The target is the repressor of flagellae from Vibrio scophthalmi.

Target sequence: MNLGENIKLKRELLGISRAELIDRSGVSTAQMSRIERGEQKNPNLETLVAIATALNTSIDEIVFGEESASSSYLGKVIESLPDGKKAFIKELVKLTVMSSSSEELDRNLKQ

Starting antibody, VH and VL, each chain numbered sequentially from its first residue: VH: QVQLVQSGSEVKKPGASVTVSCKASGYTFTKASMHWVRQAPGQGLEWIGWIAAKNGNTNYGQKFEDRVSMTRETSISTAYMELRSLRSDDTAVYYCLTRYWDPNDLNEYWGQGTLVTVSS VL: DIQMTQSPSTLSASVGDRVTITCRASQTIKNHLAWYQQKPGKAPNILIYKASTLQNGVPARFSGGGSGTEFTLTISGLQPDDFATYYCQQTESLPYTFGQGTKVEIK

The two are predicted to dock like this:
């Protein structure tokens, strides 16, 4: 599990220092250090929510990473579709992102 | 209209303790941390530590760790900083400040400062 | 702890001048640097964060530069309201630390 690496990569992408993440999340300096170094691999849900909220992202992204989240959920569903439907989904996702309708896409896949 | 209002100035003797309060309004208190910074007369700024309002976790500067306690009372949106075993070189203006992000913009607000004078 | 060193300690300037204040970190802080302005009897106000991002409401004559260990604050066209003390602060690691300050005075 690459939880610590995913957190570090996401905060670096956002230009957030470890000190700033600690400040935003309220997670202690000691615990954040252990998580990022991979010494604590299973922090509790409350800690994960605090970190994800501080990074303006989902628990999914920090646990699985963007690529893994795609392959483990949406990516697998999309890859199982016929090619014509893959192209349609690509355009639908593009339009949905422009209109901020990502919840509708997720709800549609569950149903 | 974010506002941080601190308690009034204090005069203390060496060895005593002081508690400075910081009452917050105009934002969701539990979404941010409260930092404490001090400034001795004619001197620069020194970070003391912070408290996460949501859960009460603290981080103190190593210089202060043995002598400082930070607490908060979420029901009245108020943070407290206690400094114990006061010395004359603890004479300073003590500031509270809050920082939060929305979502990419920094919001930072300072209290008016509290003068603590330690004299024998 | 990361030490922050400012130069100069005091700077005399006239309205309309371009002034530059330098801040050096004892180790790399990437771009995690803030600049503050403080007037006598008042709390500091943040001007710039992330080395070069101007805080909302701060005049465009303020600009920040640098990365790693060397940083600058520049005021282009100094105004009467800008005579104050300026501090840099690193936000890379706890404890947060400040430079010792630079006082900008009327010549």
């Amino acid at each position: 599990m690459n939880l610590g690496e995913n957190i570090k990569l996401k905060r670096e992408l956002l230009g957030i220092s470890r000190a700033e993440l600690i400040d935003r999340s309220g997670v202690s300096t000691a615990q954040m250090s252990r998580i990022e170094r991979g010494e604590q691999k299973n922090p509790n849900l409350e800690t994960l929510v605090a970190i994800a909220t501080a990074l303006n992202t989902s628990i999914d992204e920090i646990v699985f990473g963007e690529e893994s989240a795609s392959s483990s959920y949406l990516g697998k569903v999309i890859e199982s579709l016929p090619d014509g439907k893959k192209a349609f989904i690509k355009e639908l996702v593009k339009l949905t992102v422009m209109s901020s309708s990502s919840e509708e896409l997720d709800r549609n896949l569950k149903q | 209209q974010v506002q941080l209002v601190q308690s009034g100035s204090e005069v203390k003797k060496p060895g005593a303790s002081v508690t400075v309060s910081c009452k917050a309004s105009g934002y969701t208190f539990t979404k941010a941390s409260m930092h404490w910074v001090r400034q001795a007369p004619g001197q620069g700024l020194e970070w003391i530590g912070w408290i996460a309002a949501k859960n009460g976790n603290t981080n103190y500067g190593q210089k202060f760790e043995d002598r400082v306690s930070m607490t908060r009372e979420t029901s009245i949106s108020t943070a407290y900083m206690e400094l114990r075993s006061l010395r004359s070189d603890d004479t300073a203006v003590y500031y509270c400040l809050t920082r939060y992000w929305d979502p990419n913009d920094l919001n930072e607000y300072w209290g008016q400062g509290t003068l603590v004078t330690v004299s024998s | 702890d990361i030490q922050m060193t400012q130069s100069p300690s005091t700077l005399s300037a006239s309205v309309g001048d371009r002034v530059t204040i330098t801040c050096r970190a004892s180790q790399t802080i990437k771009n995690h640097l803030a600049w503050y302005q403080q007037k006598p009897g008042k709390a500091p106000n943040i001007l710039i964060y992330k080395a070069s991002t101007l805080q909302n409401g701060v005049p465009a004559r303020f600009s920040g530069g640098g990365s790693g260990t060397e940083f600058t604050l520049t005021i282009s066209g100094l105004q009467p309201d800008d005579f104050a003390t300026y501090y840099c602060q690193q936000t890379e690691s706890l404890p947060y630390t400040f430079g010792q300050g630079t006082k900008v005075e009327i010549k």

Nothing here was measured in a lab: the structures are computed, and each effect is called from a structure prediction model's interface score.

## Step 1: VH N59I with VL S93W

The first step joins VH N59I, in CDR-H2, to VL S93W, in CDR-L3. The pair is inferior by the score to the starting design, which remains the best design so far. VH N59 hydrogen-bonds to target T29, whereas I59 only grazes target I22 and T29. VL 93 has a marginal contact with target A19 both before and after. A likely reason is that isoleucine's hydrocarbon side chain cannot replace asparagine's hydrogen bond, though the pair leaves the shares unsettled.

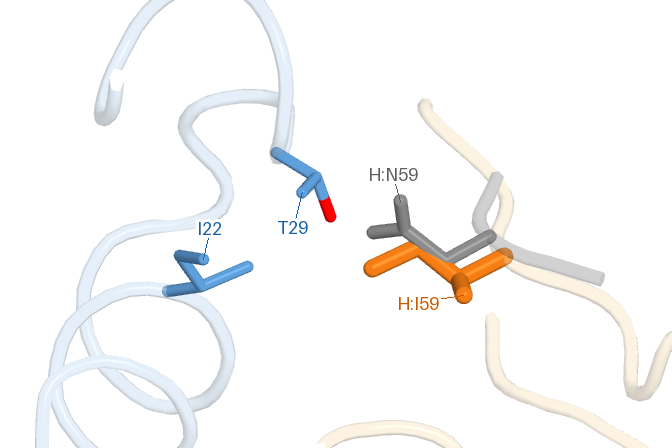
VH N59I beside target I22 and T29, with the old side chain gray, the new one orange and the target blue. The close-ups each come from a single predicted structure, whose polar contacts are dashed; the discussion ignores those that don't recur across predictions.

## Step 2: VL H32K with VL L94M

Both mutations are in the light chain: H32K in CDR-L1 and L94M in CDR-L3. Together they are inferior by the score, so the best design so far is unchanged. H32 lies against target I16 and S17, and L94 against target A19 and I22. The model places neither replacement reliably, so their new contacts can't be read. Lysine's charge may suit the I16 side of this surface poorly, but methionine could equally be responsible.

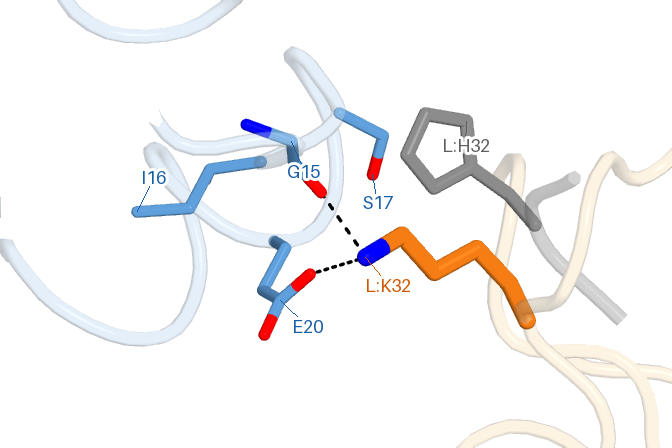
VL H32K near target G15, I16, S17 and E20.

## Step 3: VL H32Y with VL L94D

The same two positions change again, now to H32Y and L94D. This pair is far inferior by the score and is not carried forward. Before the change, H32 covers target I16 and S17 while L94 covers target A19 and I22. Afterward, neither new side chain has a dependable position. Aspartate brings a negative charge to a spot where leucine meets the nonpolar side chains of A19 and I22, which is a plausible cause of the drop. This step alone cannot separate it from the effect of tyrosine.

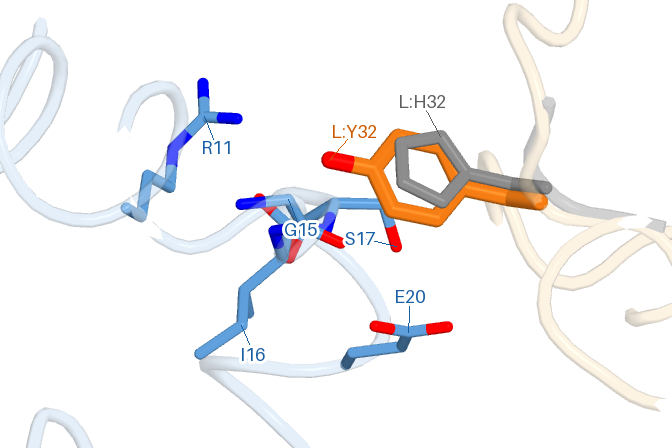
VL H32Y, laid onto the earlier design's pose, near target R11, G15, I16, S17 and E20.

## Step 4: VH N57H with VL S93T

Here VH N57H, in CDR-H2, is paired with VL S93T, in CDR-L3. The result is inferior by the score, and the best design so far stays in place. Yet H57 keeps the side-chain hydrogen bond that N57 makes to the backbone of target G26, and VL 93 still has only a slight contact with target A19. Elsewhere, VL K50 gains a hydrogen bond to the backbone of target L14, while VH W50 no longer rests against G26. These contacts do not clearly explain the lower rank.

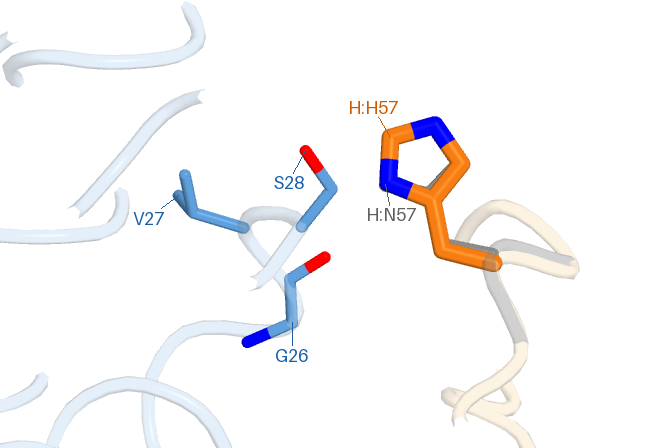
VH N57H near target G26, V27 and S28.

## Step 5: VL E92N with VL L94K

Two CDR-L3 mutations come together, E92N and L94K. By the score they are far inferior to the best design so far, which is kept. E92 has only light contact with target S17, R18 and A19, while L94 sits firmly against target A19 and I22. The model settles on no clear placement for N92 or K94. One inference is that lysine's charge is a poor substitute for leucine's nonpolar surface at A19 and I22, but the loss of E92 may also matter.

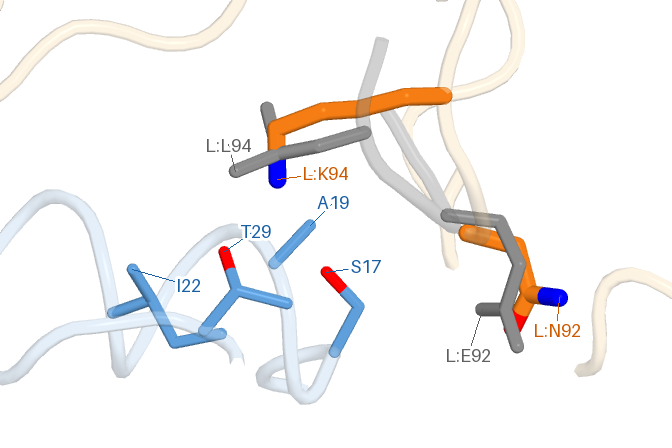
VL L94K and E92N near target S17, A19, I22 and T29.

## Step 6: VH N59Q with VL H32Y

This step combines VH N59Q with VL H32Y. The score barely separates the pair from the best design so far, which is retained. Q59 preserves the hydrogen bond to target T29. Y32 lies along target G15, I16 and S17, one residue more than H32 reaches. VH W101, in CDR-H3, also gains a hydrogen bond to target E20. Both replacements keep polar groups, and asparagine's amide persists in glutamine, which may be why the change is tolerated. It also makes D94 the likelier burden in step 3, where Y32 appears too.

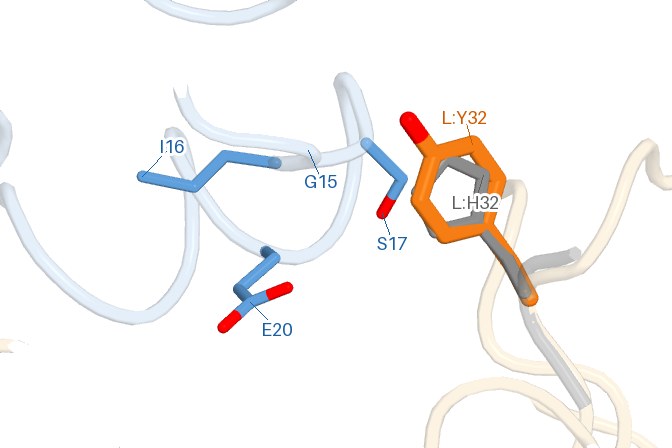
VL H32Y near target G15, I16, S17 and E20.

## Step 7: VH N57R with VH N104R

Both heavy-chain mutations introduce arginine: N57R in CDR-H2 and N104R in CDR-H3. The pair is inferior by the score and is set aside. N57's side chain hydrogen-bonds to the backbone of target G26, while N104 makes only slight contact with target N56. Neither arginine is placed with confidence. Arginine is much larger than asparagine, so it may not fit where N57 makes its compact contact, although R104 could share the cost.

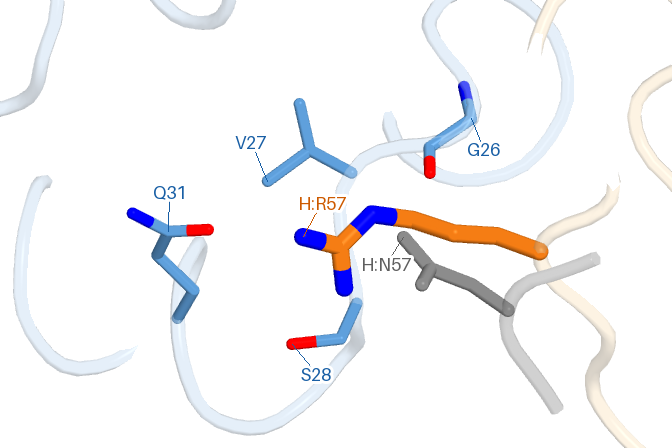
VH N57R near target G26, V27, S28 and Q31.

## Step 8: VH N55D with VL Y96F

VH N55D, in CDR-H2, joins VL Y96F, in CDR-L3. Together they are inferior by the score, leaving the best design so far as it was. N55's side chain holds the backbone of target G26 through a hydrogen bond, but D55 merely brushes that glycine. F96 still rests against target A19, as Y96 does. The likely weak point is therefore D55, which lacks asparagine's amide, though that remains an inference from a paired change.

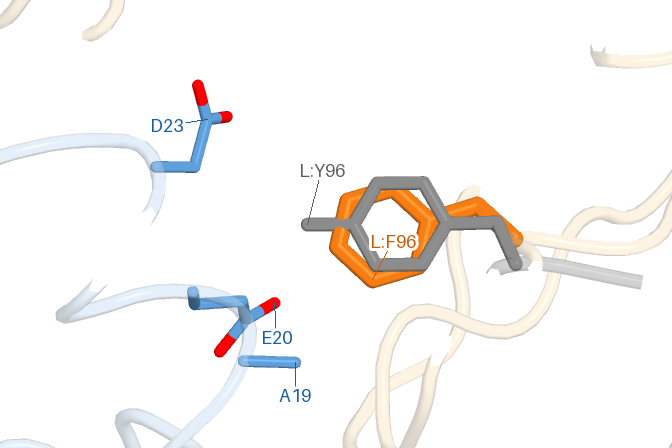
VL Y96F near target A19, E20 and D23.

## Step 9: VH S33N with VH H35W

Two CDR-H1 mutations, S33N and H35W, are tried together. They are inferior by the score, so the best design so far stands. Curiously, the local contacts grow: N33 hydrogen-bonds to both the side chain and the backbone of target D23, and W35 keeps its hydrogen bond to D23 while also lying against it. Meanwhile, VH N55 loses its hydrogen bond to the backbone of target G26. Perhaps the larger side chains disturb the neighboring loop, but the contacts do not prove it.

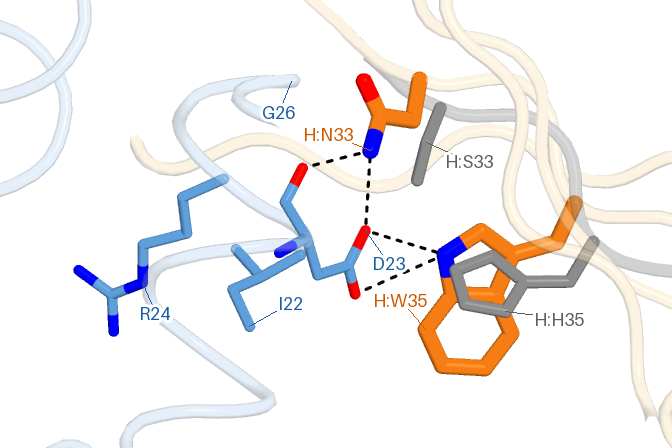
VH S33N and H35W near target I22, D23, R24 and G26.

## Step 10: VH N59H with VL T91S

This step pairs VH N59H, in CDR-H2, with VL T91S, in CDR-L3. It is superior by the score and becomes the best design so far. H59 keeps the hydrogen bond to target T29 and adds close contact with it. S91 retains its backbone hydrogen bond to target S17, and now also hydrogen-bonds to target E20 and sits against it. A fair inference is that polar side chains suit both T29 and E20, but the gain cannot be divided between the mutations.

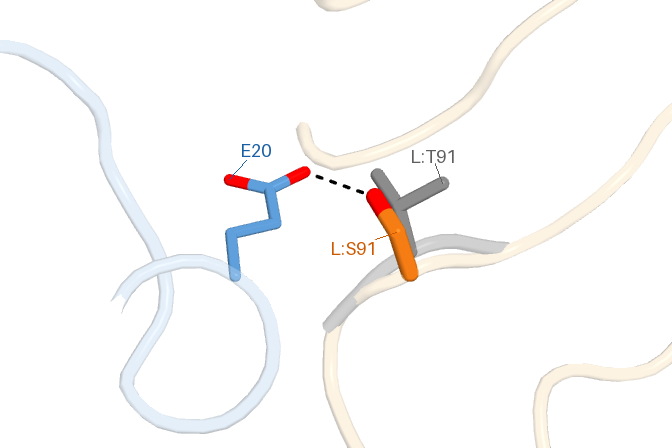
VL T91S beside target E20, with the old binder laid onto the new pose.

## Step 11: VL E92L with VL Y96I

Two CDR-L3 mutations, E92L and Y96I, are added to the new best design. The result is inferior by the score and goes no further. L92 has the same slight contact with target S17 and A19 that E92 has. Y96 rests against target A19, but I96 has no lasting contact with the target. VL S91 also loses its hydrogen bond to target E20. Losing the broad aromatic ring at 96 is a reasonable suspect, with E92L not ruled out.

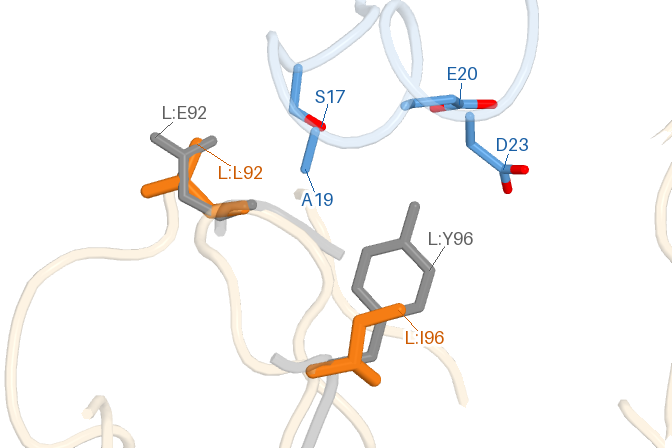
VL E92L and Y96I near target S17, A19, E20 and D23.

## Step 12: VH H35Y with VH N104D

VH H35Y, in CDR-H1, comes with N104D, in CDR-H3. By the score the pair is far inferior, and the best design so far is kept. Y35 still hydrogen-bonds to target D23 and adds close contact with it. D104 gives up N104's marginal touch on target N56, and VH P103 also leaves N56. These are modest losses beside so large a drop, so the contacts do not account for it.

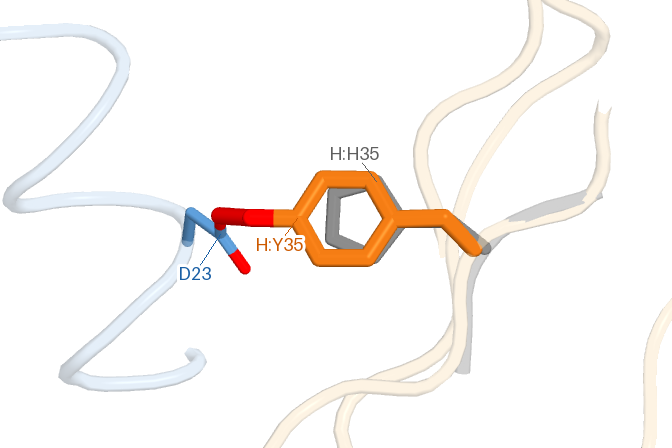
VH H35Y beside target D23.

## Step 13: VH N57E with VH N104H

The next pair is VH N57E, in CDR-H2, and N104H, in CDR-H3. It is far inferior by the score and is not kept. N57 supplies a side-chain hydrogen bond to the backbone of target G26, while N104 only skims target N56. The model cannot place either new side chain dependably. Glutamate is longer than asparagine and negatively charged, so it may be a poor match at 57, but H104 is a second possible cause.

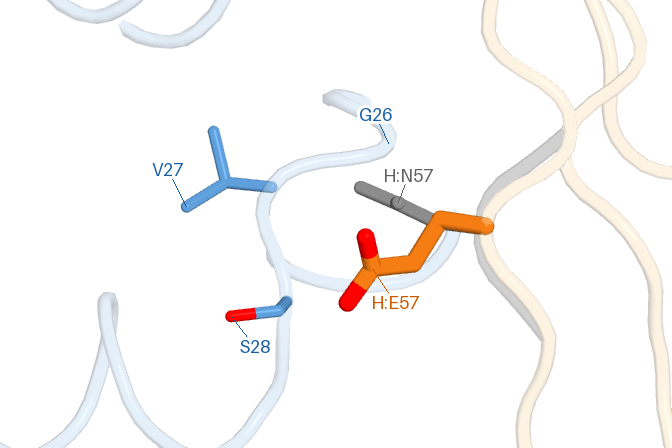
VH N57E, laid onto the earlier design's pose, near target G26, V27 and S28.

## Step 14: VH N104H with VL S52D

VH N104H returns, now with VL S52D in CDR-L2. The score is essentially level, and the best design so far is unchanged. H104 has no stable contact with the target, compared with N104's slight touch on target N56, and VH P103 moves off N56 as well. VL 52 does not engage the target before or after. The contact near N56 seems to count for little, which points to E57 as the probable main problem in step 13.

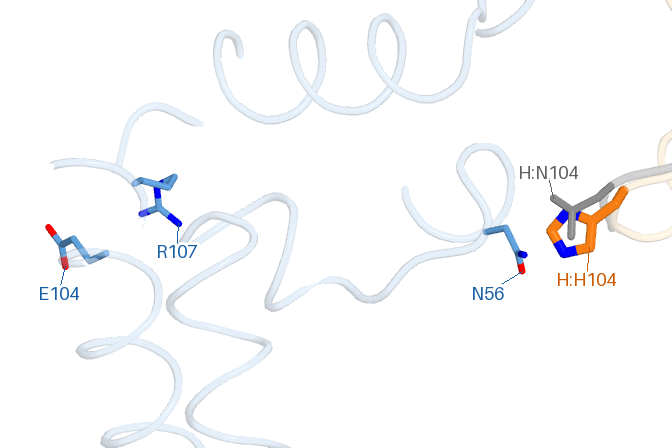
VH N104H near target N56, E104 and R107.

## Step 15: VL K30E with VL S91G

VL K30E, in CDR-L1, is joined by S91G, in CDR-L3. Together they are inferior by the score, and the best design so far remains. K30 lightly touches target E12; E30 has no steady contact. G91 keeps the backbone hydrogen bond to target S17 but loses both the hydrogen bond to target E20 and the contact beside it. Glycine has no side chain to make them, which probably contributes, though K30E may add to the loss.

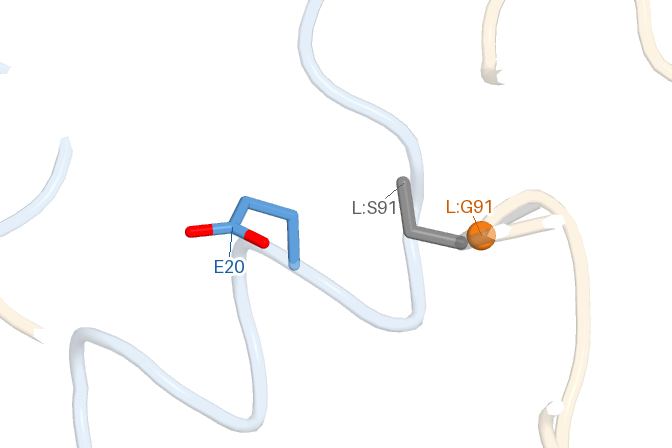
VL S91G beside target E20.

## Step 16: VH N107R with VL Y96F

VH N107R, in CDR-H3, is paired with VL Y96F, in CDR-L3. The pair is superior by the score and becomes the best design so far. Neither N107 nor R107 has a steady contact with the target, and F96 rests against target A19 just as Y96 does. The aromatic contact evidently survives without tyrosine's hydroxyl, but the contacts do not show where the improvement comes from.

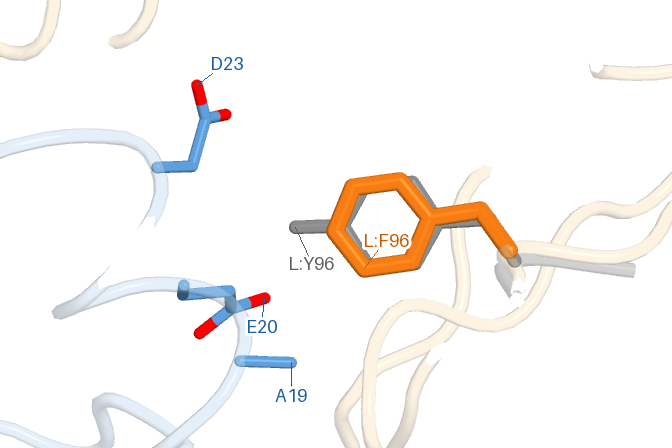
VL Y96F near target A19, E20 and D23.

## Step 17: VH A52Y with VL N31T

This step brings together VH A52Y, in CDR-H2, and VL N31T, in CDR-L1. It is superior by the score, so both mutations are carried forward. A52 sits against target G26; Y52 covers both S25 and G26. VL 31 has no steady target contact in either form. The larger aromatic surface at 52 is the most visible candidate for the gain, although N31T is not tested separately.

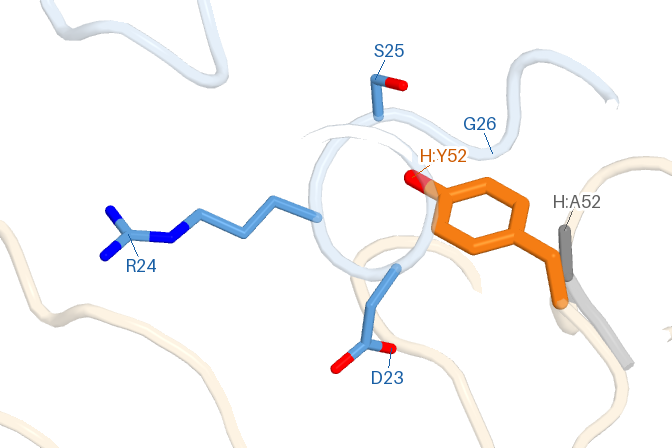
VH A52Y near target D23, R24, S25 and G26.

## Step 18: VH W50D with VH N55L

Two CDR-H2 mutations, W50D and N55L, are made at once. The pair is far inferior by the score and is rejected. W50 lies over target I22 and D23, whereas D50 places a negative charge beside D23, which is also negative. L55 loses N55's hydrogen bond to the backbone of target G26 and only grazes target E46. The modelled pose shifts, and VH H59 loses its contacts with target T29. Charge repulsion at D23 is a plausible contributor, but N55L may matter too.

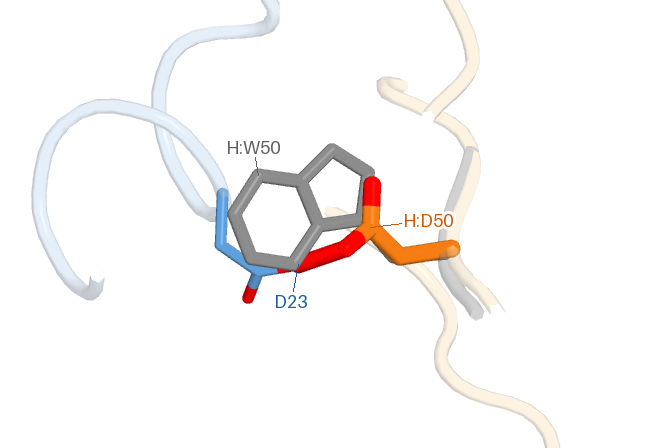
VH W50D beside target D23, with the old binder laid onto the new pose.

The overall best is the design from step 17, far superior to the start by the score. It carries VH A52Y, N59H and N107R, with VL N31T, T91S and Y96F.

Final design: VH: QVQLVQSGSEVKKPGASVTVSCKASGYTFTKASMHWVRQAPGQGLEWIGWIYAKNGNTHYGQKFEDRVSMTRETSISTAYMELRSLRSDDTAVYYCLTRYWDPNDLREYWGQGTLVTVSS VL: DIQMTQSPSTLSASVGDRVTITCRASQTIKTHLAWYQQKPGKAPNILIYKASTLQNGVPARFSGGGSGTEFTLTISGLQPDDFATYYCQQSESLPFTFGQGTKVEIK

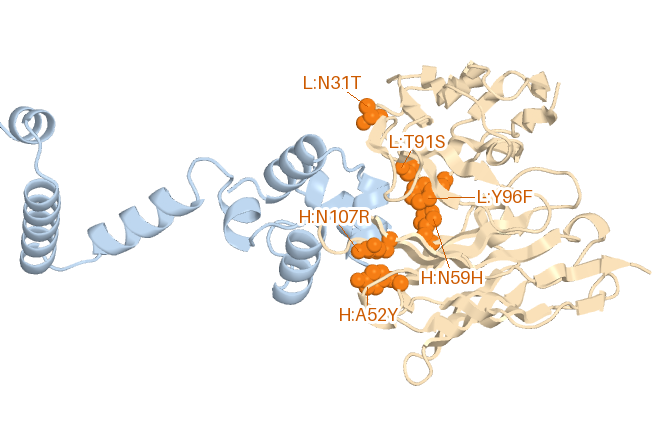
The whole final complex, with the target pale blue, the binder pale orange and the side chains that differ from the start as orange spheres.

## What this target wants from a binder

The predictions favor a heavy chain that surrounds target D23 and G26. VH S33 and H35 hydrogen-bond to D23, and the pairs that alter them rank lower even when those bonds remain. At VH 50, tryptophan covers I22 and D23; an acid there is best avoided. VH N55 and N57 should stay asparagine, since their side chains bond to the backbone of G26 and every replacement tried comes in a lower-ranked pair. VH 52 appears to welcome a large aromatic residue against S25 and G26. VH 59 calls for a polar side chain that can reach T29: histidine is in an improved pair, glutamine in a neutral one and isoleucine in a poorer one.

In the light chain, serine at 91 suits E20, while glycine gives up that contact. Leucine at 94 should be kept against A19, as methionine, aspartate and lysine all appear in lower-ranked pairs. Position 96 favors an aromatic ring against A19. Position 32 accepts histidine or tyrosine along G15, I16 and S17, with lysine doubtful.

Since every step changes two residues, these are leanings rather than isolated effects. VH N107R and VL N31T, for example, arrive in improved pairs without steady contacts to explain a benefit. The broad advice is to keep the small polar anchors at G26, use aromatic surface where it has room, and avoid adding negative charge near D23.